Side-chain swaps in a minibinder against a Pseudoalteromonas peptidase

The target is a peptidase M15B domain-containing protein from Pseudoalteromonas.

Target sequence: MNNIALQALGLDTSHLVEYQNKYVHKEVIKDLDALSKAAKTAGFAFSIASAHRDFQRQAMIWNAKFSGKRPILDKNSAPVDIHHLSDEKIVEAIMLFSALPGTSRHHFGSDLDVYASNCLGAGESLQLEPWEYQSGGPFYEFSCWFDASLSQFGFFRPYDKYRGGVAAEPWHISHLETAYKLEQHVSLNTIQQVISEQDVLGKEAILANLPKLYSQFITNIAKG

Starting binder sequence: NATPEEQAKMSLPELIKYKLQKIKEERAAKGLTDEQDLEAMMRRDYELAMASGNEDITYADFMR

Every structure here, and every verdict on whether a swap helps, hurts or preserves binding, is computed rather than measured.

Could D37L/M42E give the binder a tighter hold on the target?

Prediction: Yes, a tighter hold. On the binder's third helix, Leu37 gives up aspartate's hydrogen bond to target Gln56 but still rests against target Met60. Binder Met42 only grazes target Arg57, whereas Glu42 forms a salt bridge with target Arg70, which binder Glu35 and Leu38 now also reach. Either the charge pairing or the greasier side chain at 37 could explain the gain. Both swaps are carried forward.

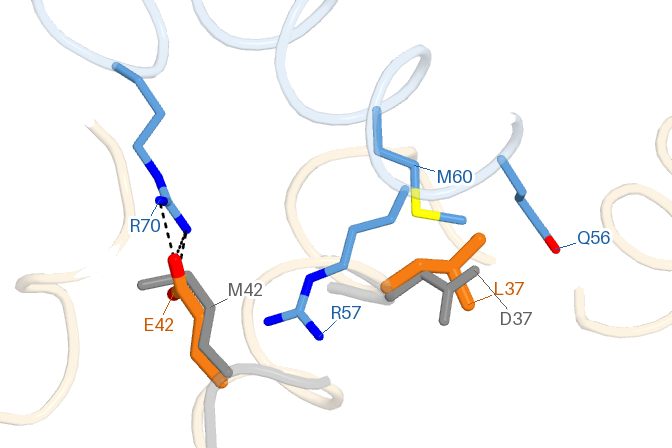
D37L/M42E near target Gln56, Arg57, Met60 and Arg70, with old side chains gray, new ones orange and target residues blue. The close-ups each come from a single predicted structure, whose polar contacts are dashed; only those that persist from model to model count as bonds in the text.

Does I16H raise binding?

Prediction: It doesn't; it lowers it sharply. Ile16, on the binder's second helix, nestles against target Leu9 and Gln193. With histidine there, the binder cannot be placed reliably. A polar ring is probably a poor substitute for a branched hydrocarbon at this spot.

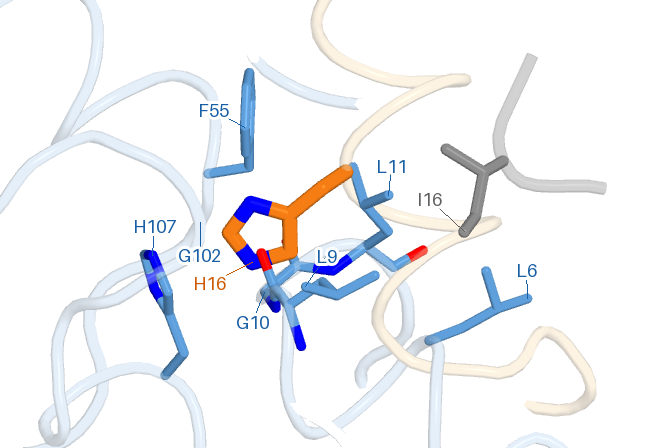
I16H, laid onto the earlier design's pose, near target Leu6, Leu9, Leu11 and Phe55.

Does R27M/E35I weaken binding?

Prediction: No, binding looks unaffected. Binder Met27 keeps arginine's contact with target Gln56 and adds Met60. Binder Ile35 still lies against target Lys69 and Arg70 but loses the salt bridge to the latter. The effects may cancel, or both may be small. The swaps are not kept.

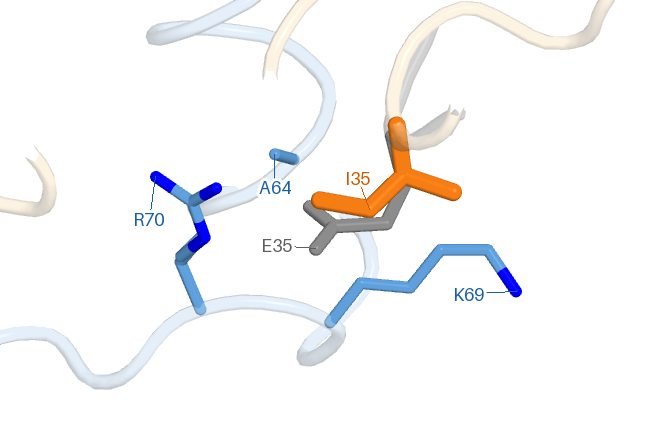
E35I beside target Ala64, Lys69 and Arg70.

Does L20Y/N54E weaken the interaction between the binder and the target?

Prediction: Yes, it weakens the interaction greatly. Leu20, on the binder's second helix, sits among target Leu11, Phe55 and Val194, while Asn54, in a binder loop, merely brushes target Tyr115. This design yields no dependable structure of the complex. Tyrosine may be too bulky and polar for the hydrophobic patch, though the new charge at 54 could share the blame.

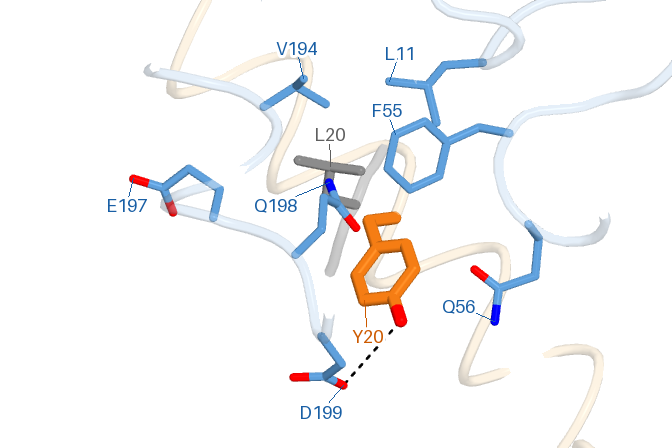
L20Y with target Leu11, Phe55, Val194 and Glu197.

Does the R27K/D61V variant bind the target more tightly than the best design so far does?

Prediction: Yes, more tightly. On the binder's fourth helix, Asp61 hardly reaches target Leu128, but Val61 settles against target Leu126 and Gln127. Binder Lys27 only skims target Gln56 and Met60, and hydrogen bonds from binder Asp34 to target Asn63 and from binder Met63 to target Lys65 disappear. Valine's nonpolar contact seems the likelier source of the gain, although neither swap is tested alone. Both are carried forward.

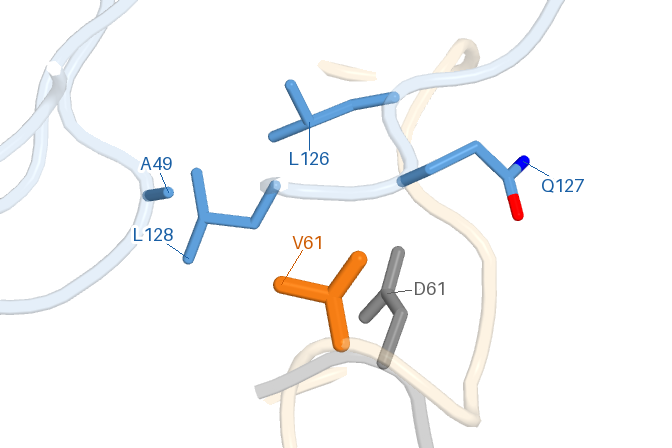
D61V beside target Ala49, Leu126, Gln127 and Leu128.

Does binding survive F62I intact?

Prediction: Yes, and it improves. Phe62, also on the binder's fourth helix, makes only glancing contact with target Ala49 and Arg57, and Ile62 is similarly marginal against target Arg53 and Arg57. The contacts do not explain the gain. Ile62 joins the best design so far.

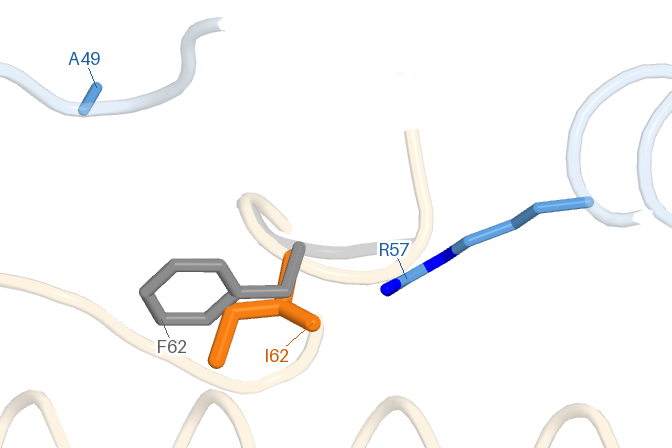
F62I near target Ala49 and Arg57.

Could D45A/V61K give the binder a tighter hold on the target?

Prediction: No, a much looser hold. Alanine removes the salt bridge between Asp45, on the binder's third helix, and target Arg57. Binder Val61 by now touches target Leu126, Gln127 and Leu128, of which Lys61 retains only Leu126. Binder Ile57 also comes away from target Ala49 and Tyr115. Both swaps remove plausible anchors, so either could be responsible.

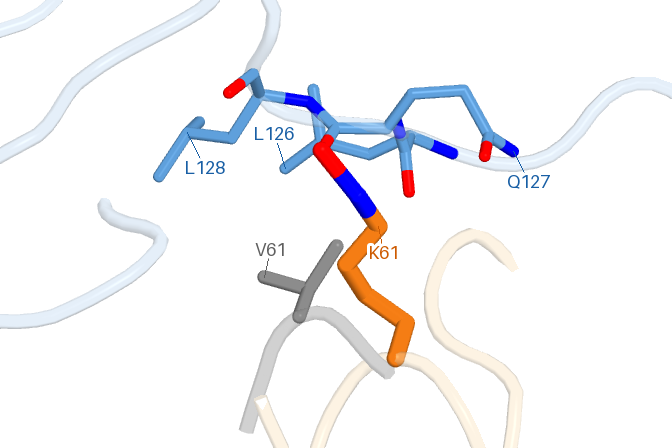
V61K beside target Leu126, Gln127 and Leu128.

Does D56Y raise binding?

Prediction: It doesn't; binding is flat. Asp56, in a binder loop, leans on target Tyr115 and Leu120 and shares a backbone-to-backbone hydrogen bond with target Leu126. Tyrosine preserves that bond, spreads over target Ser117, Leu120 and Glu124, and hydrogen-bonds to the Leu120 backbone. The added contacts bring no net benefit, suggesting that the main chain matters more here. Asp56 stays.

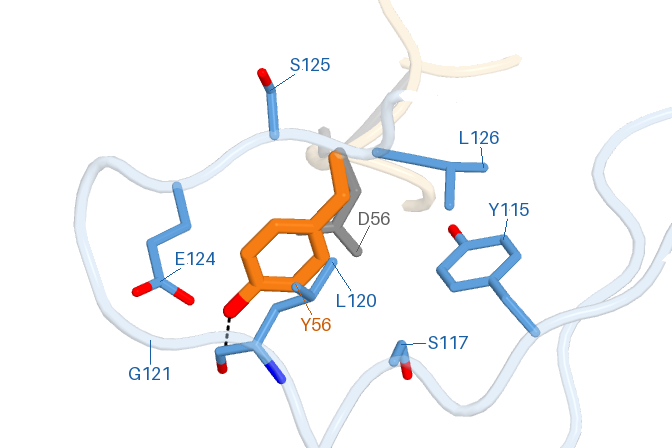
D56Y with target Tyr115, Ser117, Leu120, Glu124 and Leu126.

Does D45N weaken binding?

Prediction: Yes, severely. Asparagine is nearly the same size as aspartate but neutral, and the salt bridge from binder position 45 to target Arg57 dwindles to a faint touch. New contacts from binder Leu20 and Ile62 do not compensate. Because this swap comes alone, it points to the negative charge as what counts here.

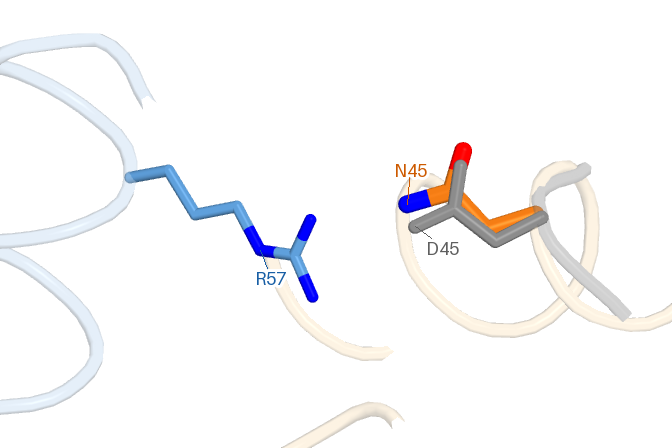
D45N next to target Arg57.

Does P13L/D45Y weaken the interaction between the binder and the target?

Prediction: Yes, it weakens the interaction. On the binder's second helix, Leu13 rests on target Gln193 in place of proline's backbone hydrogen bond. Binder Tyr45 lies against target Arg57 without a salt bridge, and binder Asp34 and Leu37 leave target Met60. The missing charge is again a likely cause. The ring's contact may soften the loss relative to asparagine, but P13L clouds that comparison.

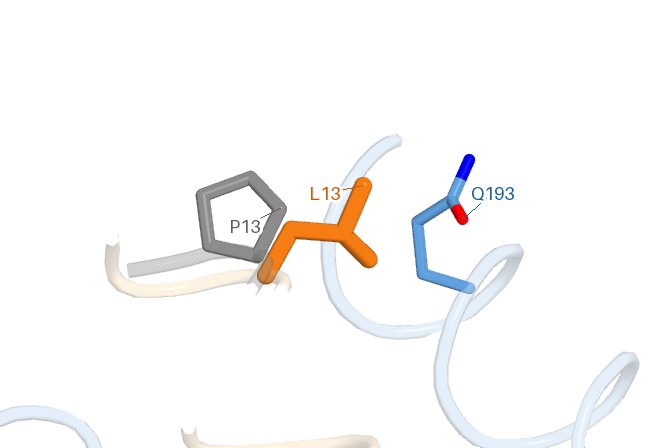
P13L next to target Gln193.

Does the M41E/D56G variant bind the target more tightly than the best design so far does?

Prediction: No, about as tightly. On the binder's third helix, Glu41 trades methionine's contact with target Met60 for a salt bridge to target Arg57. Binder Gly56 has no side chain to offer, yet its backbone stays bonded to target Leu126 and gains a hydrogen bond to target Tyr115. That fits a main-chain role for position 56, though the swaps might offset each other. Neither is kept.

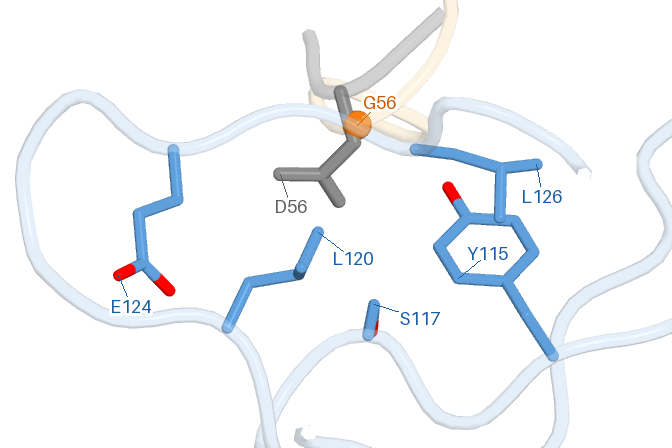
D56G with target Tyr115, Leu120 and Leu126.

Does binding survive E35R/L37P intact?

Prediction: No, it weakens drastically. Binder Glu35 scarcely meets target Lys69 and binder Leu37 sits on target Met60, but neither replacement makes a lasting contact. Binder Asp34, Leu38 and Met41 also lose target Met60, Ile61 and Arg57, respectively. Proline, which lacks a backbone amide hydrogen, probably distorts the third helix, and arginine may add repulsion near target Lys69.

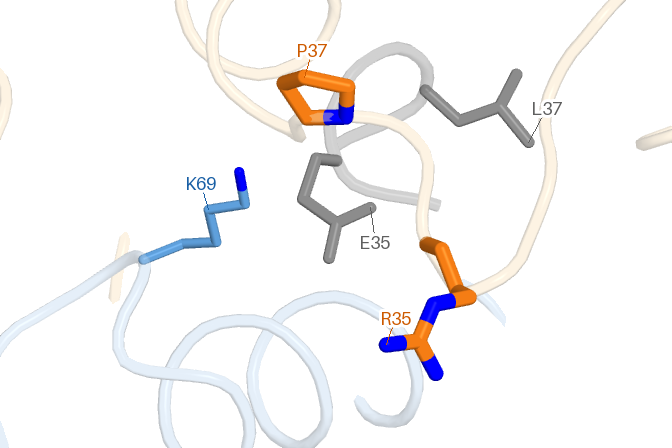
E35R/L37P near target Lys69, with the old binder laid onto the new pose.

Could L12S give the binder a tighter hold on the target?

Prediction: No, the hold stays similar. Leu12, early in the binder's second helix, covers target Asn2 and Ala5, which the smaller serine only just reaches. Elsewhere, binder Leu48 picks up target Asn21. The leucine contact at 12 appears dispensable, but the swap is not adopted.

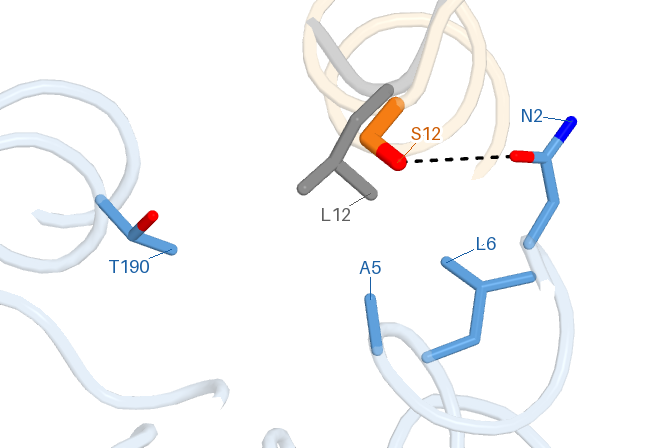
L12S near target Asn2, Ala5, Leu6 and Thr190.

Does L38I/D56Q raise binding?

Prediction: It doesn't; it lowers it. Leu38, on the binder's third helix, spans target Met60, Ile61 and Arg70, while isoleucine, branching closer to the backbone, reaches only Met60. Binder Gln56 retains the backbone bond to target Leu126 and contacts target Ser117 and Leu120. Since position 56 accepts very different residues in other designs, L38I is the likelier cause.

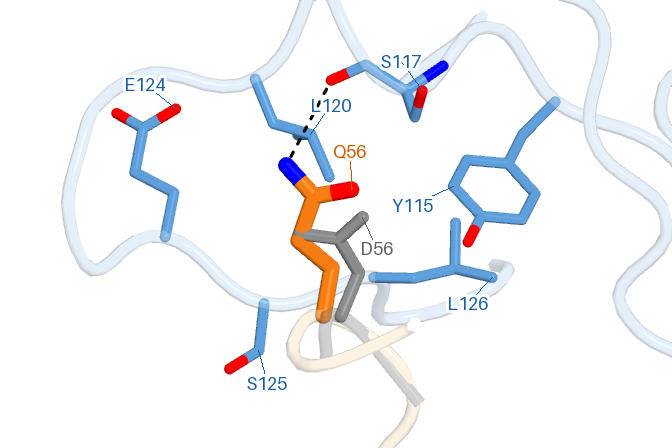
D56Q with target Tyr115, Ser117, Leu120 and Leu126.

Does E55G/V61D weaken binding?

Prediction: Yes, it does. Returning binder position 61 to aspartate exchanges its contacts with target Leu126, Gln127 and Leu128 for salt bridges to target Arg53 and Arg57. Binder Asp56 also loses target Leu120 and its backbone bond to Leu126. The new charge pairs seem not to repay leaving that target loop. Binder position 55 has no stable contact before or after, though glycine could contribute by loosening the binder's own loop.

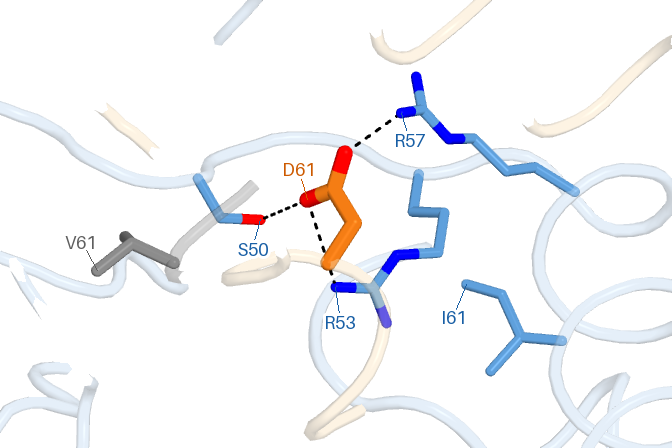
V61D near target Ser50, Arg53, Arg57 and Ile61, with the old binder laid onto the new pose.

Does E35K weaken the interaction between the binder and the target?

Prediction: No, the interaction is essentially unaffected. In the best design so far, binder Glu35 only grazes target Lys69, and Lys35 finds no steady partner. Tolerance of a positive charge here suggests that proline is the main problem in E35R/L37P. Glu35 stays.

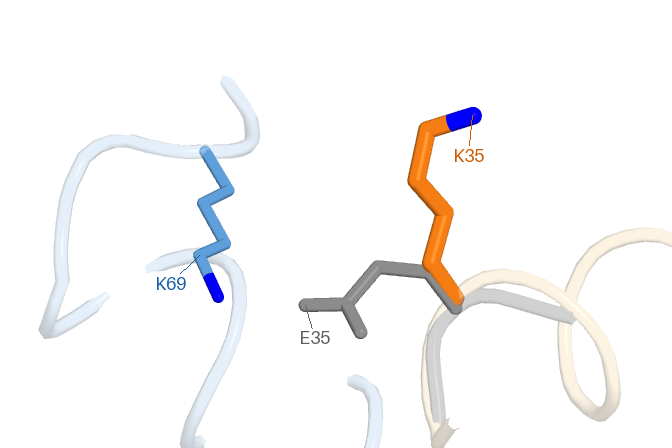
E35K near target Lys69.

The best design overall carries R27K/D37L/M42E/D61V/F62I and is predicted to bind far better than the starting binder.

Final binder sequence: NATPEEQAKMSLPELIKYKLQKIKEEKAAKGLTDEQLLEAMERRDYELAMASGNEDITYAVIMR

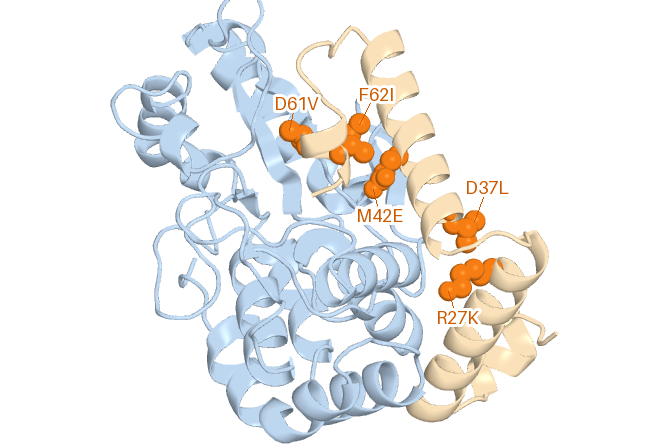
The whole final complex, with the target pale blue, the binder pale orange and side chains that differ from the start as orange spheres.

The predictions favor a binder that pairs acids with the target's arginines and fits aliphatic side chains to its hydrophobic patches. The clearest charge requirement is binder Asp45 opposite target Arg57. Binder Glu42, facing target Arg70, is favored together with binder Leu37 on target Met60. Elsewhere, the preferred binder has Ile16 against target Leu9, Leu20 among target Leu11, Phe55 and Val194, Leu38 across target Met60 and Ile61, and Val61 along the target loop from Leu126 to Leu128, though the evidence for 20, 38 and 61 comes from paired swaps. Isoleucine is preferred to phenylalanine at binder position 62, for unclear reasons.

Binder positions 12, 35 and 56 look permissive, with every tolerated residue at 56 keeping the backbone bond to target Leu126. The predictions argue against neutralizing position 45 or placing histidine at 16 and, less certainly, against tyrosine at 20, proline at 37, isoleucine at 38 and either charge at 61.